The binder covers a mostly helical surface, rich in lysine and glutamate, on bacterial 5-methylcytosine-specific restriction enzyme B (the sequence may be one domain of it). The binder is a 113-residue nanobody, numbered sequentially along its chain. All structures and binding effects here are computed, not measured.

Target: MKLEELSEILKDKYQNAPKNERVVNIHIFGIEYGEIIKKNNYKVSQIIKLAEMKKSYTVELSKGIKLSQFAKLKSSTR

Starting nanobody: DVQLQASGGGSVQAGGSLRLSCVASQNLDDDYQVGWYRQVPGSQRERVALIVDGQPYYAGSVEGRFTISRDNAKNSIYLQMNNLKPEDSAVYYCRAMDDDDYWGQGTQVTVSS

Structure prediction before any mutation:
């Protein structure tokens, strides 16, 4: 999965989220894609910038990626 | 507050070239991501080109024809537009973004067949 594809997914999740759930959706993205991001050595700041998101959200994506080691998302496809 | 002044638009025949310029009122450090967007009346603004950490990214419709560049010494952002097509006609806006989000006033590009 390419860096630009990841950033587009993040951008869509962020823009389509209710305003009170925007940070939660950044965390969800980080949990979901954290292993892909680490495996490809992508810079978190580049993902945020390409998603056209505030630089300050870099920390929130890093938190979501860290959470991917300890948590997984509830599945709607079970 | 950063103010962005866009210029260089105009009318040109298809196949022609234009160079857009955007001057910032103060120094933009390397942490600012800078870009060009365009808008046709009745549509949302669409991304044309963006520089992130010195790397340019282009919309598929302009890749190979447009070049974004940045000159920090002049506080300027450029868009070189080659092989222009009528579908490139729009108002072009420059943008500079970190935690704050700044837009230029726009410059009209009109490409006639």
């Amino acid at each position: 999965m390419k860096l630009e594809e990841l950033s587009e997914i993040l951008k869509d999740k962020y823009q389509n989220a209710p305003k009170n759930e925007r940070v939660v959706n950044i965390h969800i993205f980080g949990i979901e894609y954290g292993e892909i991001i680490k495996k490809n050595n992508y810079k978190v700041s580049q993902i945020i910038k390409l998603a056209e998101m505030k630089k300050s959200y870099t920390v929130e994506l890093s938190k979501g990626i860290k959470l991917s080691q300890f948590a997984k998302l509830k599945s709607s496809t079970r | 507050d950063v103010q962005l002044q866009a210029s260089g638009g105009g009318s040109v025949q298809a196949g022609g070239s234009l160079r857009l310029s955007c001057v910032a009122s103060q120094n933009l450090d390397d942490d600012y991501q800078v870009g060009w967007y365009r808008q046709v009346p009745g549509s949302q603004r669409e991304r044309v080109a963006l520089i992130v950490d010195g790397q340019p990214y282009y919309a598929g419709s302009v890749e190979g024809r447009f070049t974004i560049s940045r000159d920090n010494a002049k506080n300027s952002i450029y868009l070189q537009m080659n092989n222009l097509k009528p579908e490139d006609s729009a108002v072009y806006y420059c943008r500079a973004m970190d935690d704050d989000d700044y837009w230029g006033q726009g410059t009209q590009v009109t490409v006639s067949s």

Each round mutates the parent sequence, the best design so far.

## Round 1: positions 57, 97 and 99

The mutations are p.Tyr57Val, p.Met97Tyr and p.Asp99His. In the parent, Tyr57 rests on target Glu4 and Leu50, Met97 lies against target Glu52 and Met53, and Asp99 hydrogen-bonds to target Lys55 and Ser56. The takeaway is that predicted binding holds steady, so the parent stays. The pose shifts: Val57 only grazes the target, Tyr97 adds a hydrogen bond to the target Lys49 backbone, and His99 leans on target Lys55. Gains and losses may cancel.

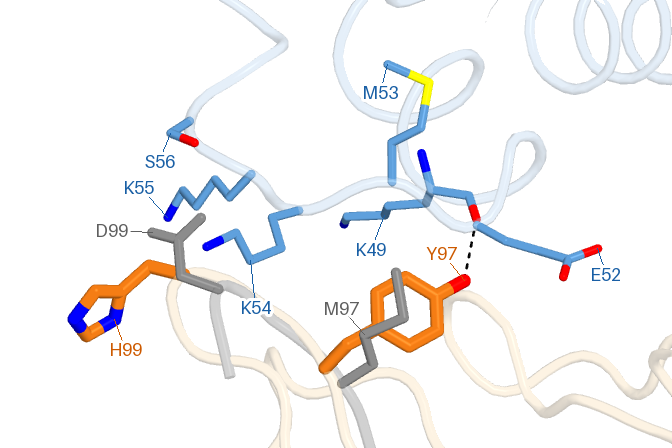
p.Met97Tyr and p.Asp99His near target Lys49 and Glu52 to Ser56, with old side chains gray, new ones orange and target residues blue. These views use one predicted model apiece and draw its polar contacts as dashes; the text goes by what most predictions agree on, which may be fewer bonds.

## Round 2: position 98

In CDR3, p.Asp98Trp replaces an aspartate that only brushes target Met53, Lys54 and Lys55. When evaluated, it helps predicted binding and is carried forward. Trp98 packs against target Ser45, Ile48, Lys49, Lys54 and Lys55, and forms a backbone-to-backbone hydrogen bond with the last. The broad indole probably suits the isoleucine and the nonpolar stems of the lysines.

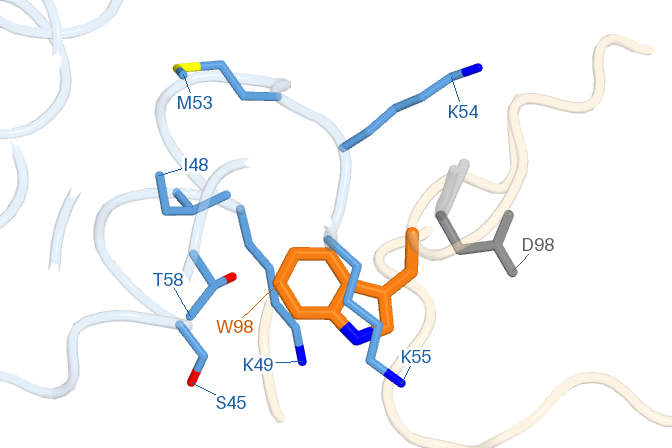
p.Asp98Trp among target Ser45, Ile48, Lys49, Lys54 and Lys55.

## Round 3: position 52

The CDR2 valine changed by p.Val52Glu sits against target Lys49 and Leu50. If this mutation is made, the binder is expected to bind far worse, and it is dropped. No reliable pose emerges. Burying a carboxylate against leucine is probably costly, even with a lysine nearby.

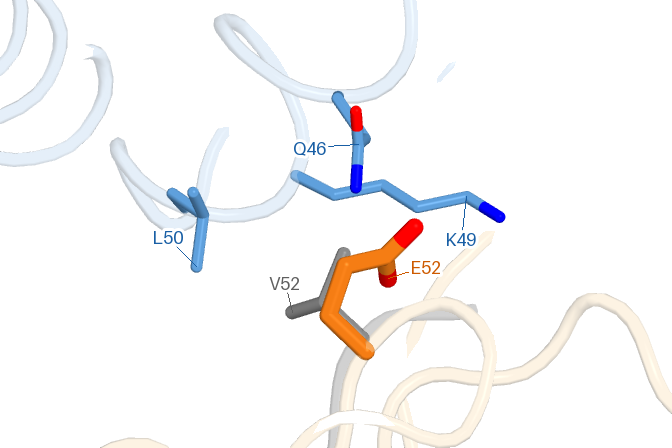
p.Val52Glu beside target Gln46, Lys49 and Leu50.

## Round 4: position 97

With p.Met97Leu, the residue replaced is a CDR3 methionine lying on target Glu52, Met53 and Lys54. As modeled, the mutation appears to enhance binding, and it joins the parent sequence. Leu97 touches the same residues, so the contacts do not explain the gain.

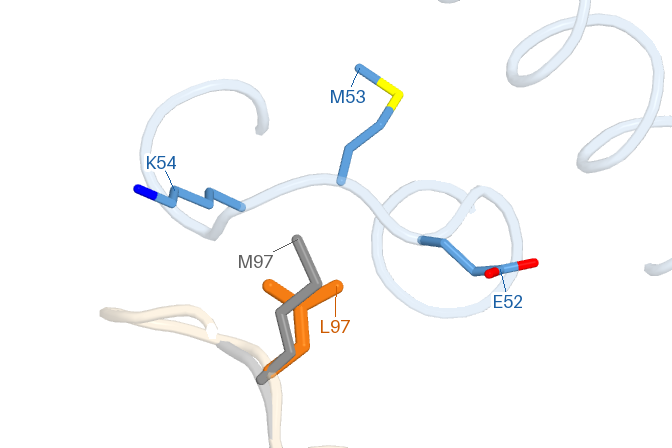
p.Met97Leu against target Glu52, Met53 and Lys54.

## Round 5: position 31

In CDR1, p.Asp31Asn alters a residue that holds target Lys49 through a salt bridge and a backbone hydrogen bond. With it, the binder likely ranks alongside the parent, which stays. Asn31 keeps the backbone bond and trades the salt bridge for a hydrogen bond, suggesting that a neutral polar partner suffices.

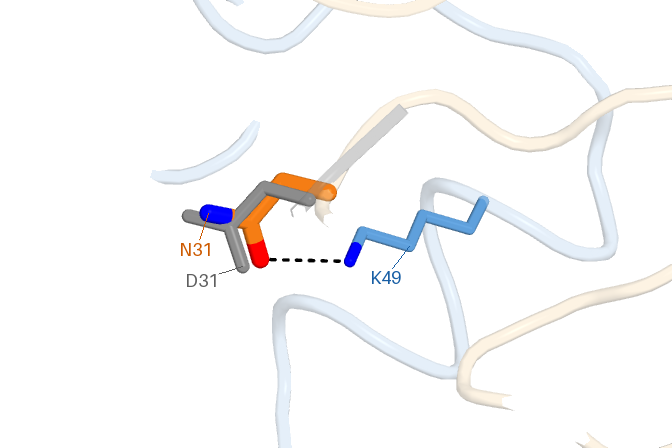
p.Asp31Asn next to target Lys49.

## Round 6: positions 31, 95 and 97

This round combines p.Asp31Ile, p.Arg95Lys and p.Leu97Tyr. The parent's Asp31 pairs with target Lys49, Arg95 forms a salt bridge with target Glu52, and Leu97 covers target Glu52 to Lys54. Here predicted binding deteriorates sharply, and the set is discarded. The complex has no dependable pose, and no single mutation can be blamed.

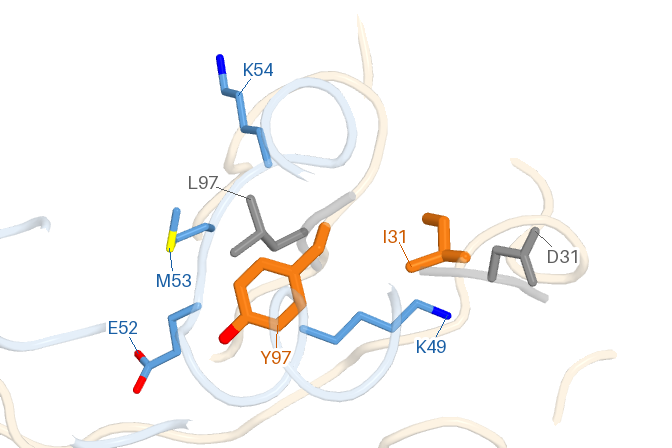
p.Leu97Tyr and p.Asp31Ile laid onto the parent's pose, near target Lys49, Glu52, Met53 and Lys54.

## Round 7: positions 31, 55 and 98

The mutations are p.Asp31Phe, p.Gln55Glu and p.Trp98Asp. Asp31 pairs with target Lys49, Gln55 has no lasting target contact, and Trp98 spans target Ile48 and nearby lysines. On evaluation, the trio badly hurts predicted binding and is rejected. The binder cannot be placed with confidence. Undoing round 2 plausibly contributes, though this variant does not isolate it.

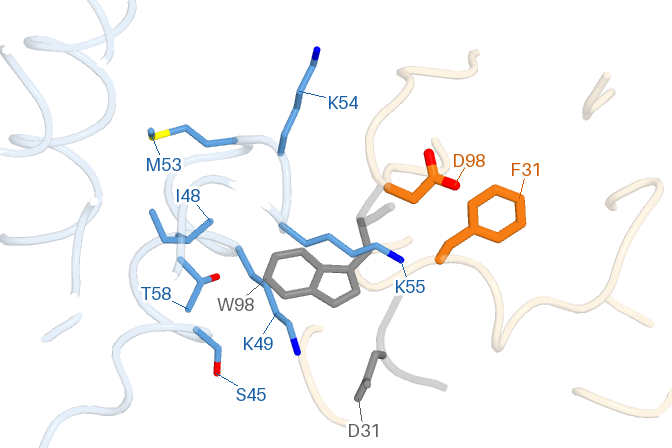
p.Trp98Asp and p.Asp31Phe near target Ser45, Ile48, Lys49, Lys54 and Lys55.

## Round 8: position 95

In CDR3, p.Arg95Glu reverses the charge of an arginine paired with target Glu52. If it is made, the binder is predicted to bind much worse, so Arg95 stays. No trustworthy pose is found, probably because attraction gives way to repulsion between two carboxylates.

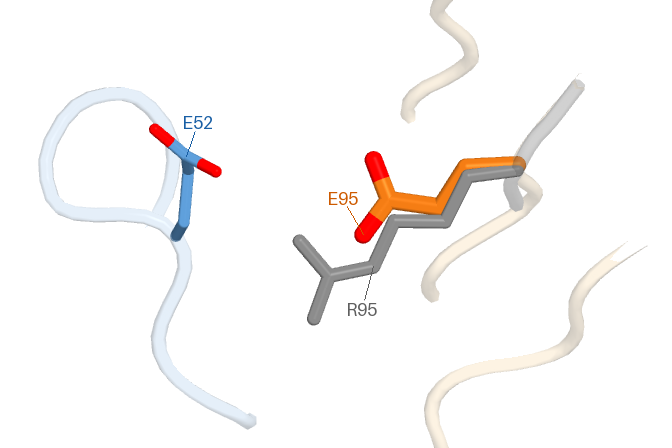
p.Arg95Glu laid onto the parent's pose, facing target Glu52.

## Round 9: position 31

Alone, p.Asp31Phe replaces the aspartate paired with target Lys49. In the model it appears to impair binding, and it is not kept. Phe31 retains the backbone hydrogen bond, but its ring offers the lysine's amine no salt bridge or hydrogen bond. Since asparagine is tolerated, polarity seems to matter more than charge.

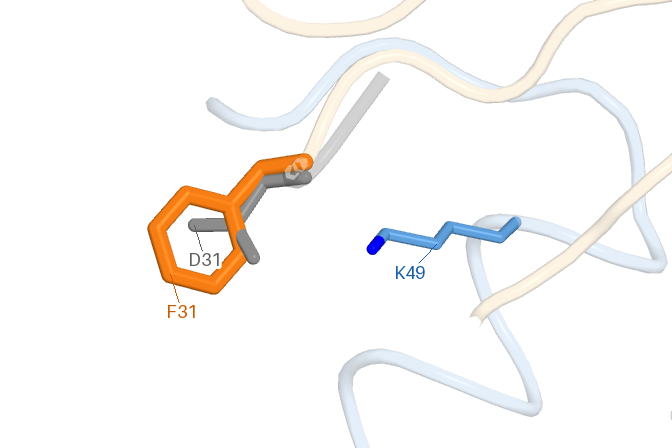
p.Asp31Phe next to target Lys49.

## Round 10: position 50

In CDR2, p.Leu50Lys changes a leucine that just grazes target Lys49 and Leu50. With this mutation, the binder likely ranks below the parent, which stays. Lys50 forms a salt bridge with target Glu52, and packs on target Leu50 while hydrogen-bonding to its backbone. Binder Arg47 loses its own bond to that backbone, so the lysine may simply compete with it and crowd positive charge around Glu52.

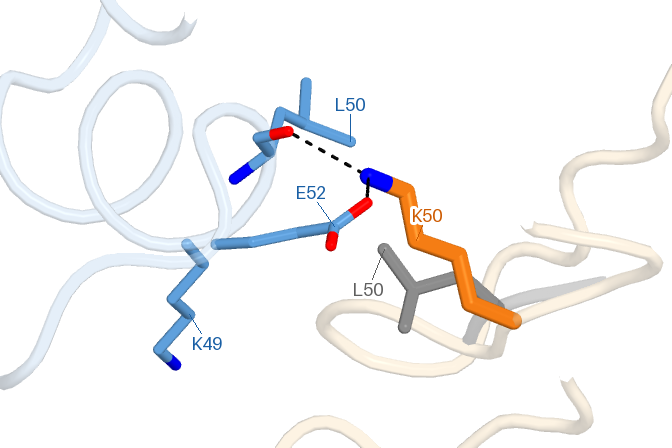
p.Leu50Lys near target Lys49, Leu50 and Glu52.

## Round 11: positions 33, 55 and 99

This round brings p.Gln33Val, p.Gln55Lys and p.Asp99Tyr. Gln33 packs on target Lys49 and hydrogen-bonds to its backbone, Gln55 makes no stable contact, and Asp99 now forms a salt bridge with target Lys55. The takeaway is that predicted binding improves, and all three are carried forward. Val33 rests on target Lys49, Tyr99 rests on target Lys55, and the binder's new Lys55 still lacks a steady partner. Binder Arg47 gains a salt bridge to target Glu8. Nonpolar contact with lysine stems may help, but the credit cannot be divided.

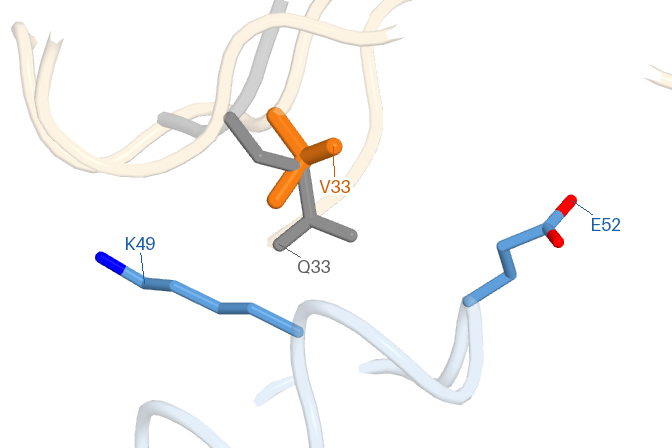
p.Gln33Val near target Lys49 and Glu52.

## Round 12: positions 95, 97 and 99

In CDR3, p.Arg95Met, p.Leu97Phe and p.Tyr99Phe replace residues touching, respectively, target Glu52, Glu52 with Met53, and Lys55. When evaluated, they severely hurt predicted binding and are dropped. Met95 has no lasting contact, Phe97 touches only target Glu52, and Phe99 stays on target Lys55. Binder Trp98 loses its packing on target Lys54 and its backbone bond to target Lys55. The missing Arg95 salt bridge is a plausible cause, though not isolated here.

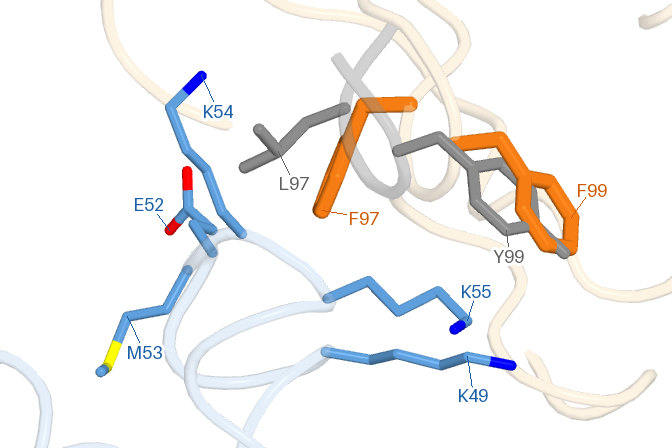
p.Leu97Phe and p.Tyr99Phe near target Lys49 and Glu52 to Lys55.

## Round 13: position 97

By itself, p.Leu97Phe replaces the leucine on target Glu52 and Met53. If it is made, the binder is expected to bind about equally well, so Leu97 stays. Phe97 covers both residues, although the salt bridges from binder Asp31 to target Lys49 and binder Arg47 to target Glu8 lapse. This ring alone therefore seems unable to explain round 12.

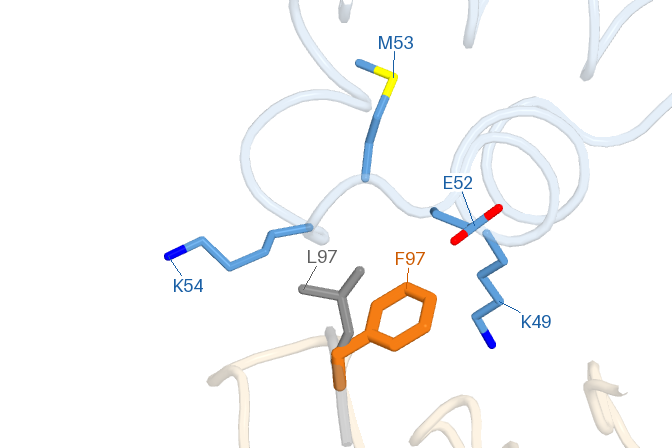
p.Leu97Phe near target Lys49, Glu52, Met53 and Lys54.

## Round 14: position 100

In CDR3, p.Asp100Gly removes a side chain that only skims target Lys54. As modeled, it appears to leave binding unaffected, and the parent stays. Gly100 is just as marginal, suggesting that this position contributes little.

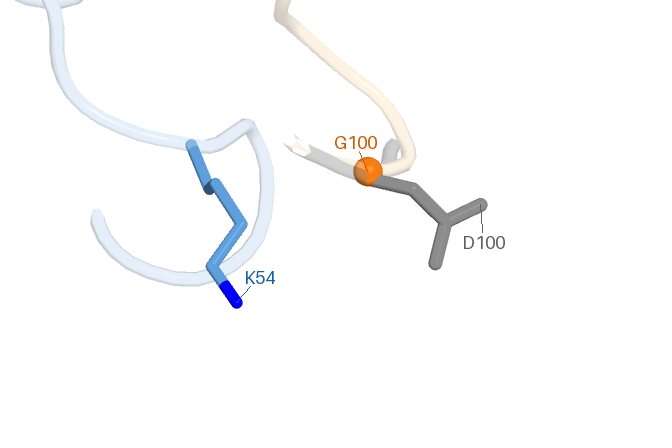
p.Asp100Gly near target Lys54.

## Round 15: positions 33, 53 and 100

The mutations are p.Val33Asp, p.Asp53Trp and p.Asp100Glu. Val33 packs on target Lys49, Asp53 bonds to target Gln46 and Lys49, and Asp100 skims target Lys54. With these, the binder likely ranks below the parent, and none is kept. Asp33 gains a salt bridge to target Lys49, Trp53 spreads over target Lys43, Ser45, Gln46 and Lys49, and Glu100 remains peripheral. Binder Asp31 and Arg47 lose their bridges to target Lys49 and Glu8, but that also happens in round 13, so the contacts leave the decline unexplained.

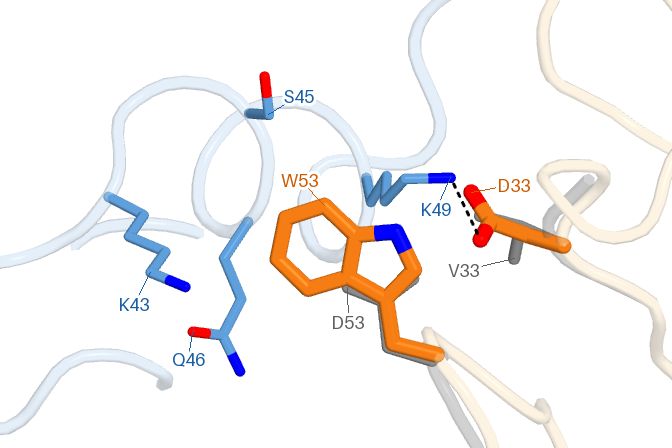
p.Asp53Trp and p.Val33Asp near target Lys43, Ser45, Gln46 and Lys49.

## Round 16: position 53

In CDR2, p.Asp53Thr replaces an aspartate with a hydrogen bond to target Gln46 and a salt bridge to target Lys49. Here predicted binding holds steady, and Asp53 stays. Thr53 keeps only the hydrogen bond, so the salt bridge seems dispensable, perhaps because binder Asp31 also pairs with that lysine.

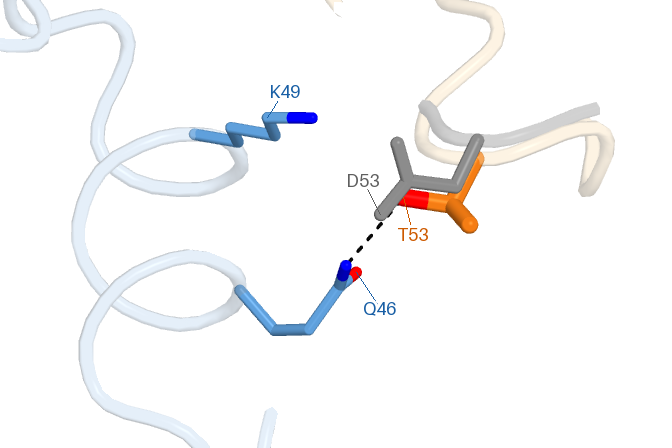
p.Asp53Thr beside target Gln46 and Lys49.

## Round 17: position 50

The leucine changed by p.Leu50Asn now makes only slight contact, with target Glu52. On evaluation, the mutation neither helps nor hurts predicted binding, and it is not adopted. Asn50 also just brushes that glutamate, while binder Arg47 loses its bridge to target Glu8. This position seems to accept a modest neutral side chain better than a long cationic one.

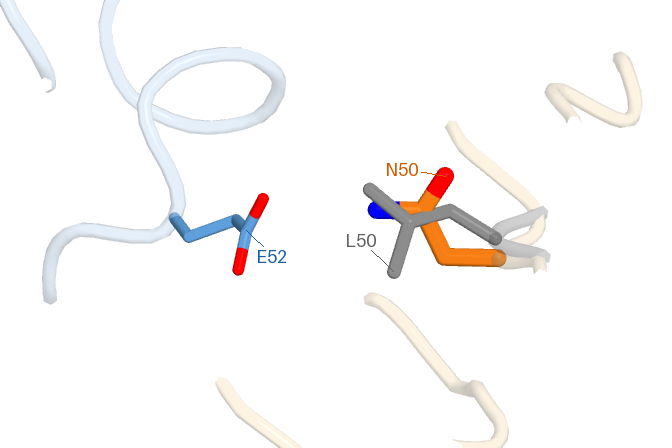
p.Leu50Asn near target Glu52.

## What the predictions favor

The best design is the parent sequence from round 11, carrying p.Gln33Val, p.Gln55Lys, p.Met97Leu, p.Asp98Trp and p.Asp99Tyr. It is predicted to bind far better than the starting nanobody, with a confidently modeled interface.

Final nanobody: DVQLQASGGGSVQAGGSLRLSCVASQNLDDDYVVGWYRQVPGSQRERVALIVDGKPYYAGSVEGRFTISRDNAKNSIYLQMNNLKPEDSAVYYCRALWYDDYWGQGTQVTVSS

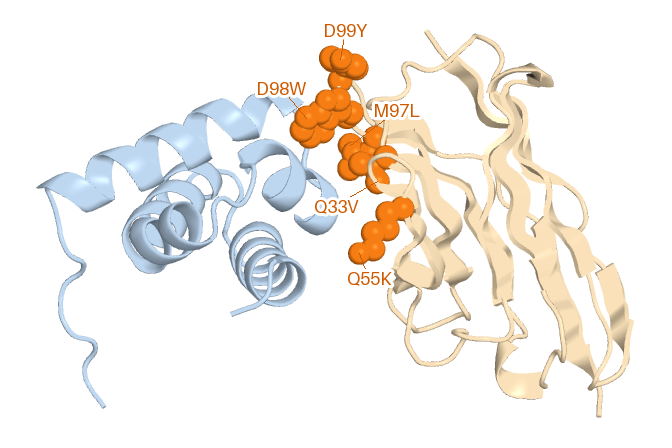
The whole final complex, with the target pale blue, the binder pale orange and side chains that differ from the start as orange spheres.

The predictions favor tryptophan at binder position 98, lying across target Ile48 and the stems of Lys49, Lys54 and Lys55. Leucine or phenylalanine suits position 97, over target Glu52 and Met53. Target Glu52 calls for binder Arg95, and is also held by framework Tyr37 and Arg47, which are never varied.

Around target Lys49, the models favor a mixture: nonpolar valine at binder position 52, aspartate or asparagine at 31, and aspartate or threonine at 53, which reaches target Gln46. Binder Val33 and Tyr99, packed on target Lys49 and Lys55, are supported only as part of a group. Binder Tyr57 covers target Glu4 and Leu50, while position 100 appears to matter little.

The changes to avoid in the binder are glutamate at 52 or 95, phenylalanine at 31 and lysine at 50. On this charged surface, an extra salt bridge does not by itself improve predicted binding.